# A nanobody against a PsbP C-terminal domain-containing protein

The starting design is a 125-residue nanobody that meets its target, a PsbP C-terminal domain-containing protein from Chitinophagaceae, mainly through CDR3. Structures and outcomes alike are computed, and none has been confirmed by experiment.

Target sequence: MKSFLFPFLLLLCSFQDPGYSSYCNNRFSFCIEYPTGFNKQQKPDNDDGMIFLSADKKTEVRAFGSLATEPFNELSQELEMAIDNKNVTYKTVKKDWFIISGTDKNGNIFYRKTVKKKINYMGTGETEVFQTLMITYPTSQKDVYSSFCSTIAKSL

Starting nanobody: QVQLQESGGGLVQPGGSLRLSCAASGFTISDYNMGWFRQAPGKEREFVAASIWSGRFTNYADSVKGRFTISTDNAKNTVYLQMNSLNSGDTAVYYCAARLEFFRLDFRVDSVDYWGQGTQVTVSS

A model of the two together, with the target as the first chain:
């Protein structure tokens, strides 16, 4: 990668970008990394997660938890719901997590990871939960964001 | 900033009709399960109606089924509740609610991500 040494370097480029900021959710006991410079949105009233938007508001990182309770307590059911109304072109399913990617109903690229995990839910003892991370970005910005997806997914 | 702003409440005679509106800003309603709850004085907030999974399912409380209709206008980013055949039991503050679509089909008080400010509906006998 070549350096730019012009007067506007401060506006154009951050070469040694640390790349990521952290968000932790105390209710569902997870942390994620999201791209530095994304704006944290209004906290949901139930504190089940957070949304982060790029400066142009066209790219989004969502991170949320939910209880794995009947009738929607299986990872396979979560996957079925996650695929609905989407053109899935990548899918990896494991015992405790899945990753899917493709295009959504709006023509944006999405990349989603969902983990089923046992946590000490708010001090009440061992409880099964889902922890979900999703990044959504326009196809025109694929070159910018496609390299971020694996890094963001590994943070969950 | 996420905001849900209800309007259209007021005083109505028994048997009358009202249409509530909920204008959303800071998010796109088609990405959410949208619904209505209500709370009468001294009572817990209760479910009224929901548009779930981009309208693929609509759910209603038994007490309003057949009389109330939830609908959306994505172009205006607005959710409606058409309330017909109103009776005194419908007197309450009505709240617009939003729940992220991607996670769950359930729409309970403790699963709501964003609440509106509420609008008063009063049915006078």
């Amino acid at each position: 990668m070549k350096s730019f040494l012009f007067p506007f370097l401060l506006l154009l480029c951050s070469f040694q970008d640390p790349g990521y900021s952290s968000y932790c959710n105390n209710r569902f006991s997870f942390c994620i990394e999201y791209p530095t410079g994304f704006n944290k949105q209004q906290k949901p009233d139930n504190d089940d997660g957070m949304i982060f938007l790029s400066a142009d508001k066209k790219t989004e990182v969502r991170a949320f938890g939910s209880l794995a309770t009947e009738p929607f307590n299986e990872l396979s059911q979560e996957l079925e719901m996650a695929i609905d109304n989407k053109n899935v072109t990548y899918k990896t399913v494991k015992k405790d997590w899945f990753i899917i990617s493709g295009t959504d109903k709006n023509g944006n690229i999405f990349y989603r990871k969902t983990v089923k995990k046992k946590i000490n839910y708010m001090g009440t003892g061992e409880t099964e939960v889902f922890q979900t991370l999703m990044i959504t970005y326009p196809t025109s910005q694929k070159d910018v964001y496609s390299s971020f997806c694996s890094t963001i997914a590994k943070s969950l | 900033q996420v905001q849900l702003q209800e309007s259209g409440g007021g005083l109505v005679q028994p048997g009358g009709s009202l249409r509530l509106s909920c204008a959303a800003s800071g998010f796109t309603i088609s990405d959410y399960n949208m619904g209505w709850f209500r709370q009468a004085p001294g009572k817990e907030r209760e479910f009224v109606a929901a548009s779930i999974w981009s309208g693929r399912f609509t759910n209603y409380a038994d007490s309003v089924k057949g009389r109330f209709t939830i609908s959306t206008d994505n172009a205006k980013n607005t959710v409606y509740l058409q309330m017909n055949s109103l009776n005194s039991g419908d007197t309450a503050v009505y709240y617009c609610a939003a729940r992220l679509e991607f996670f769950r089909l359930d729409f309970r008080v403790d699963s709501v991500d964003y609440w509106g400010q509420g609008t008063q509906v009063t049915v006078s006998s």

Residues are numbered sequentially along each chain, without an antibody numbering scheme. The binder's F102 and F103 lie against the target's strands, and its R104 reaches the helix residue E78. Binder residues 112 to 115 follow the target loop from Q42 to D48. In CDR2, W53 and R56 meet the target around M81 and D84.

Each candidate changes the working design, the best nanobody so far, and is compared with it.

## Candidate 1: R56K

R56 in CDR2 forms a salt bridge with the target's D84. With lysine in its place, predicted binding is weaker, and the starting design stays. No reliable pose emerges. Lysine keeps the charge but has a shorter reach and fewer hydrogen-bond donors, which may matter in this setting.

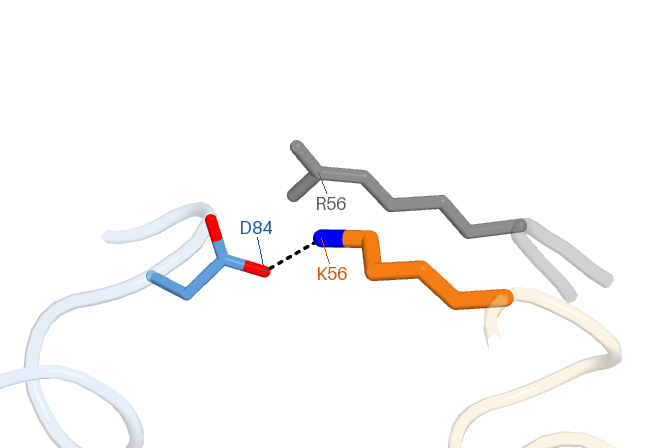
R56K beside the target's D84, with the old side chain gray, the new one orange and target residues blue. Dashes in these pictures mark polar contacts in a single prediction; some don't hold up in repeat predictions, and the text doesn't count them.

## Candidate 2: S54D/V112T

S54 in CDR2 only grazes the target's K105, while V112 in CDR3 makes a backbone hydrogen bond to the target's N46. The modelled interaction gets weaker, and both changes are dropped. The complex is too uncertain to interpret, so neither the added charge nor the added hydroxyl can be singled out.

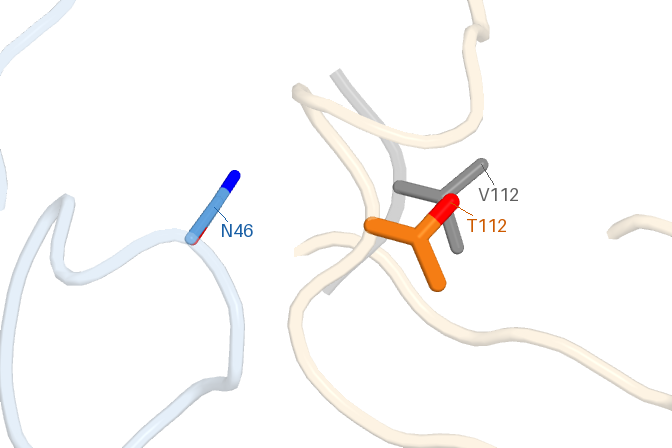
V112T near the target's N46.

## Candidate 3: R104K

The binder's R104 pairs with the target's E78, hydrogen-bonds to the backbone of L67 and F72, and packs against F130. The lysine variant is predicted to bind worse and is set aside. Its placement is uncertain, but in this background a single amino group may be unable to replace arginine's several contacts.

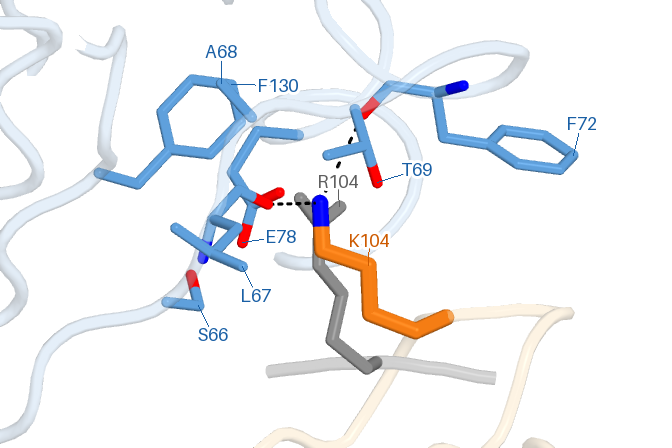
R104K among the target's L67, F72, E78 and F130.

## Candidate 4: F102I

F102 in CDR3 rests on the target's R62 and M134, with a backbone hydrogen bond to R112. This candidate is expected to be a weaker binder, so phenylalanine remains. There is no dependable pose to inspect, though a flat ring plausibly covers these long side chains better than branched isoleucine.

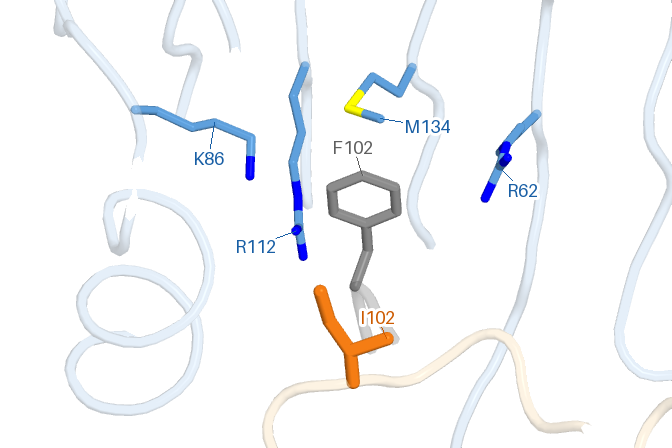
F102I laid onto the earlier design's pose, with the target's R62, K86, R112 and M134.

## Candidate 5: D113S

D113 in CDR3 packs against the target's P44, shares a main-chain hydrogen bond with D45, and lies near the similarly charged D48. Predicted binding is stronger with serine, and this becomes the working design.

S113 keeps the main-chain bond and adds a hydrogen bond to D48, so the likely benefit is a repulsion replaced by an attraction. Elsewhere, the binder's D31 gains a backbone hydrogen bond to the target's R62, and L100 packs against D48. The binder's R99 loses its salt bridge to D48, and R104 leaves the target's F130.

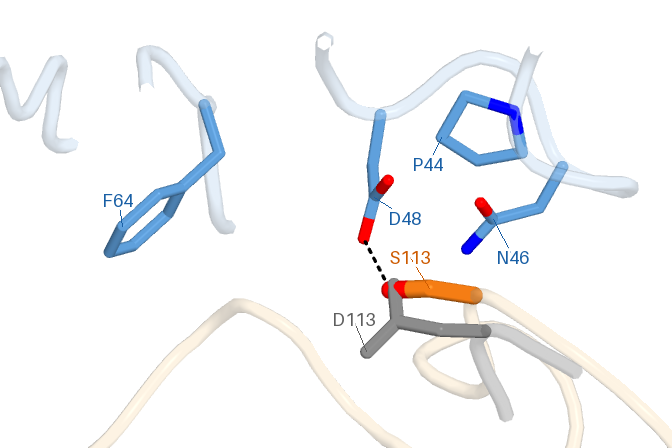
D113S beside the target's P44, N46, D48 and F64.

## Candidate 6: R104K

In the working design, R104 now hydrogen-bonds to the target's T69 and the backbone of L67 and packs against F72, with no salt bridge to E78. This time the modelled interaction gets stronger, and lysine is carried forward.

K104 forms a salt bridge with E78, amid small gains and losses elsewhere. The contrast with candidate 3 suggests that context decides: there lysine replaced an arginine already paired with E78, whereas here it restores a missing pair.

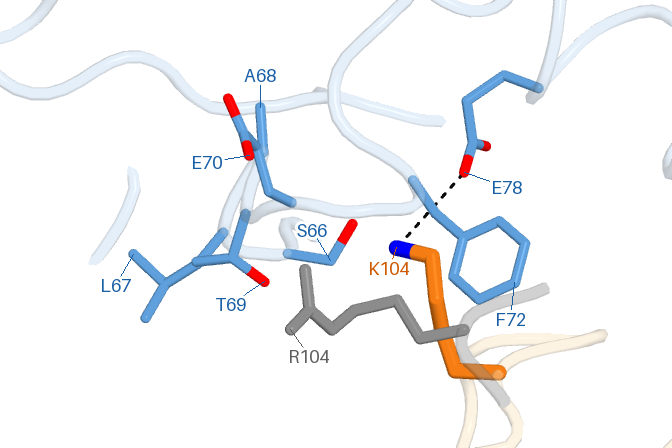
R104K with the target's L67, T69, F72 and E78.

## Candidate 7: D31R/Y32K

In CDR1, D31 makes a backbone hydrogen bond to the target's R62 and sits near its acidic D104, while Y32 packs against the target's I51 and R62. The double variant is predicted to bind much worse and is discarded. It finds no convincing pose. Two new positive charges near R62 and the loss of a ring could both contribute, but their effects cannot be separated.

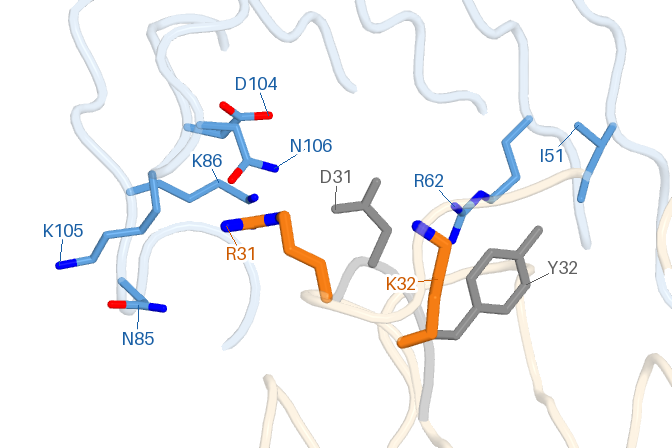
D31R/Y32K laid onto the earlier design's pose, near the target's I51, R62 and D104.

## Candidate 8: Y114I

Y114 in CDR3 packs against the target's Q42, P44 and I51 and hydrogen-bonds to the backbone of Q42. Predicted binding is far weaker with isoleucine, so tyrosine stays. The complex cannot be placed with confidence. Isoleucine lacks both the broad ring and the hydroxyl, and either could matter against this loop.

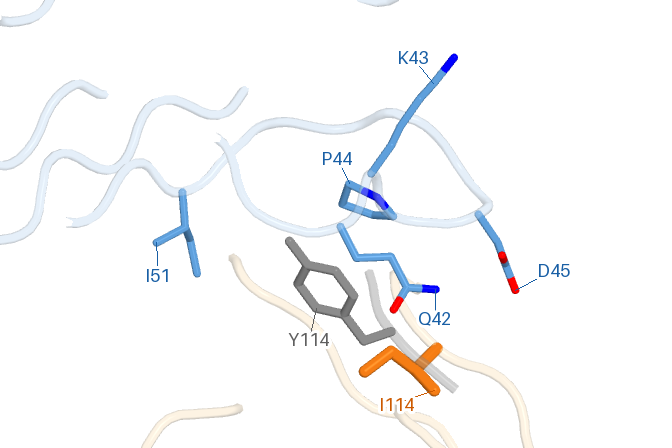
Y114I beside the target's Q42, P44 and I51.

## Candidate 9: S54T/F107L

Neither S54 in CDR2 nor F107 in CDR3 holds a steady contact with the target. The candidate is expected to be a stronger binder, and both changes enter the working design.

The new residues make no lasting contact either. However, the binder's E101 gains a salt bridge to the target's R112, and L100 and D110 gain backbone hydrogen bonds to the target's R62 and R27, respectively. The binder's F102 leaves R62 and F64, and D31 no longer sits near the target's D104. The loops may have settled differently, though neither change can be credited alone.

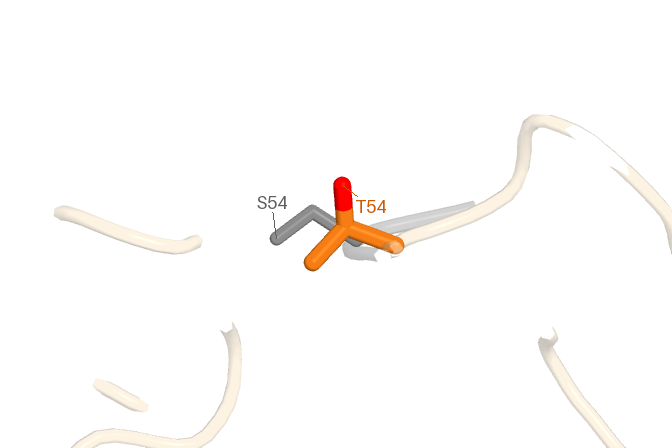
S54T, with no target residue close enough to be drawn.

## Candidate 10: R56K

The binder's R56 still pairs with the target's D84. With lysine, predicted binding is essentially unchanged, and the working design keeps arginine. K56 makes the same salt bridge. Unlike the starting interface, this one seems to accept either positive side chain, perhaps because it is better supported elsewhere.

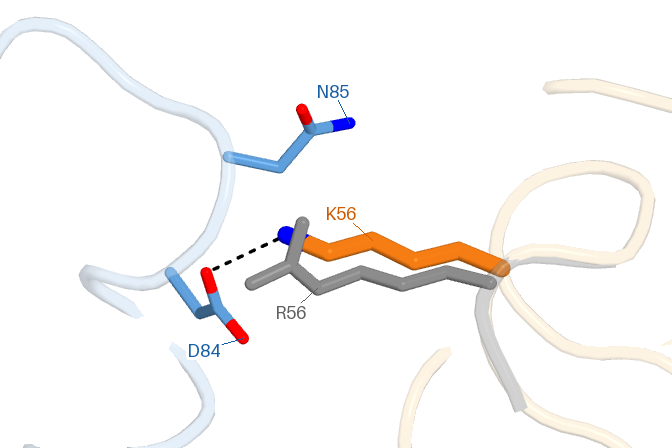
R56K near the target's D84 and N85.

## Candidate 11: N33T

N33 in CDR1 has no persistent contact with the target. With threonine, the modelled interaction gets much weaker, and the change is rejected.

T33 also stays clear of the target, yet two salt bridges disappear: binder E101 to target R112, and binder D110 to target R27. E101 instead hydrogen-bonds to the target's S66, and the binder's L100 trades F64 for P44. Asparagine may help support the shape of CDR3.

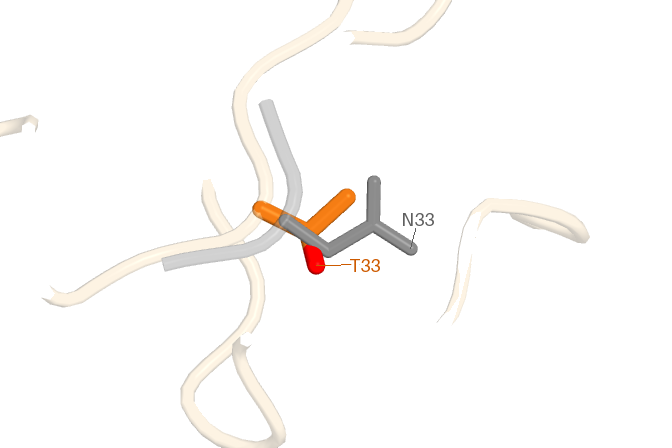
N33T, with no target residue near enough to appear.

## Candidate 12: L100I

L100 in CDR3 packs against the target's G49, I51, R62 and F64, with a backbone hydrogen bond to R62. Its isomer is predicted to bind worse, so leucine is retained.

I100 keeps these contacts except the one with G49. The E101 salt bridge is also lost, as is some packing by the binder's Y32 and F103. Branching closer to the backbone probably fits this patch less well and shifts the neighbors.

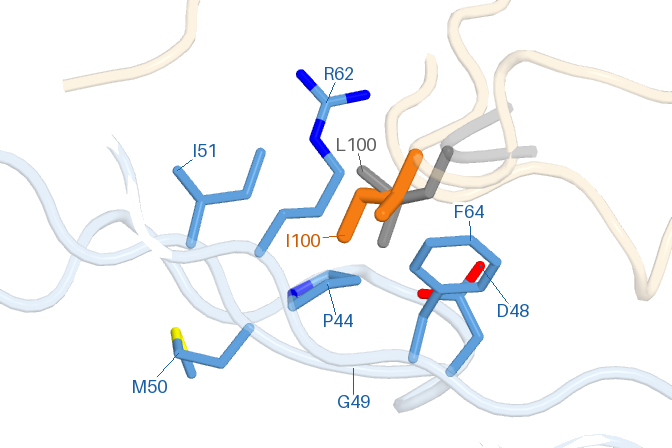
L100I against the target's G49, I51, R62 and F64.

## Candidate 13: F57H

F57 in CDR2 just brushes the target's D84. Predicted binding stays about the same with histidine, and the change is not adopted. H57 forms a hydrogen bond to D84, but such a bond at the rim may do little more than replace one to water.

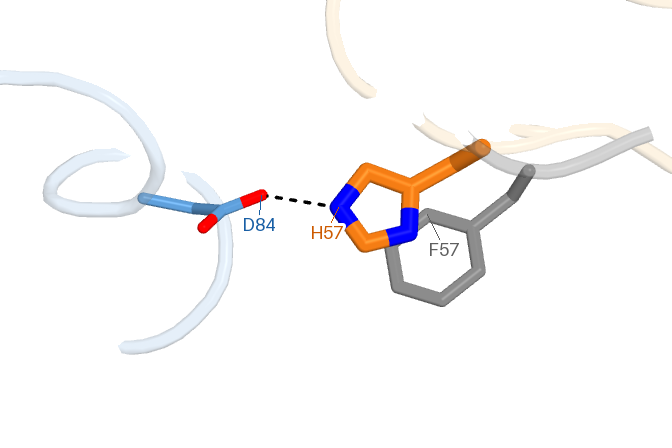
F57H beside the target's D84.

## Candidate 14: S30Q/N33T

Neither of these CDR1 residues touches the target consistently. The pair is expected to make a weaker binder and is not kept.

Q30 reaches the target's N106 with a hydrogen bond, but the binder's Y32 leaves I51, and the E101 and D110 salt bridges vanish as they did with N33T alone. The predicted loss is smaller than in candidate 11, so glutamine may partly offset the cost of threonine.

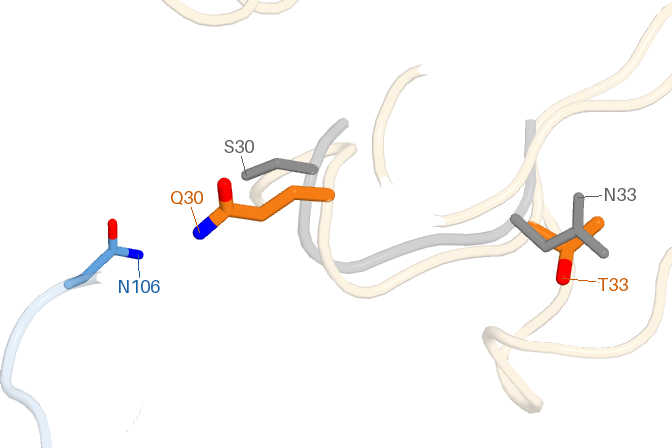
S30Q/N33T with the target's N106.

## Candidate 15: Y32R

The binder's Y32 lies against the target's I51 and R62. Predicted binding is far weaker with arginine, and the working design stands.

R32 loses that packing and puts a positive charge beside R62, while the E101 and D110 salt bridges break. Together with candidate 7, this suggests that the site favors a neutral ring over a basic side chain.

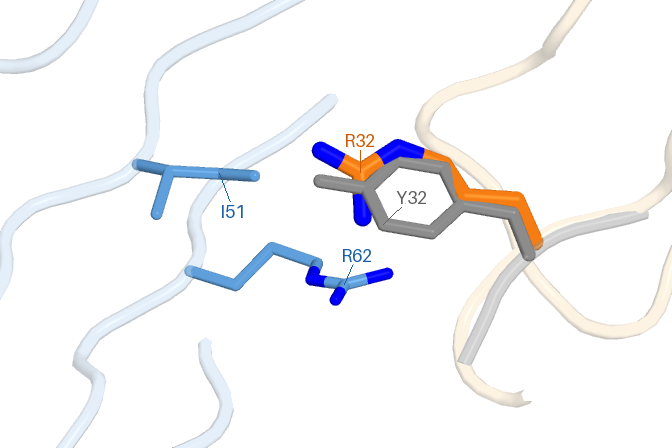
Y32R next to the target's I51 and R62.

## Candidate 16: R56K/S113D

The binder's R56 pairs with the target's D84, and S113 hydrogen-bonds to the target's D48 and the D45 main chain. The modelled interaction gets much weaker, and neither change is kept. No trustworthy pose results. Since R56K alone made little difference in this background, the likelier cause is the return of a negative charge beside D48.

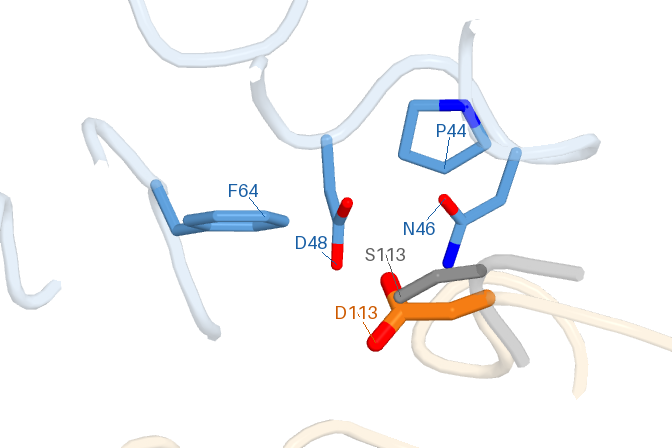
S113D near the target's P44, N46, D48 and F64.

## The final design and what the target favors

The best design is candidate 9, which carries S54T/R104K/F107L/D113S. It is predicted to bind far better than the starting nanobody, with moderate confidence in the modelled interface.

Final nanobody: QVQLQESGGGLVQPGGSLRLSCAASGFTISDYNMGWFRQAPGKEREFVAASIWTGRFTNYADSVKGRFTISTDNAKNTVYLQMNSLNSGDTAVYYCAARLEFFKLDLRVDSVSYWGQGTQVTVSS

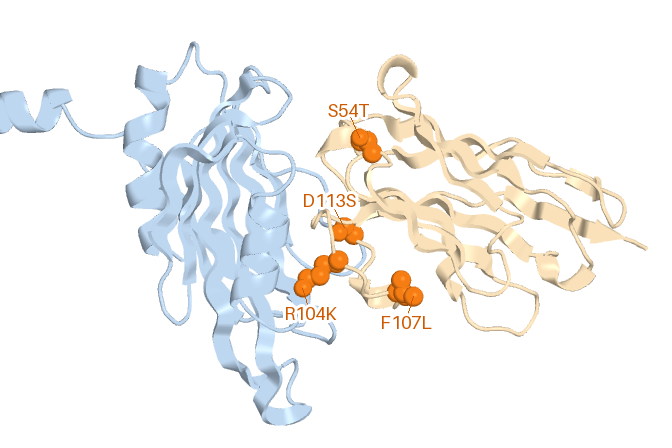
The final complex, with the target pale blue, the binder pale orange and side chains that differ from the start shown as orange spheres.

Along the target's Q42 to D48 loop, the predictions favor a small, neutral hydrogen-bonding residue at binder position 113 and tyrosine at 114, flanked by backbone bonds from V112 and W115. On the strand surface around the target's I51, R62 and F64, they favor leucine at binder position 100 and tyrosine at 32.

Complementary charges surround this packing. The binder's K104 pairs with the target's E78, R56 with D84, E101 with R112, and D110 with R27. Whether lysine or arginine serves better at 56 and 104 depends on the rest of the interface. The binder's W53 and F103 add aromatic packing around the target's M81.

The predictions disfavor an acid at binder position 113, a base at 32, and isoleucine at 100, 114 or, in the starting background, 102. They also favor keeping N33, even though it makes no steady contact with the target.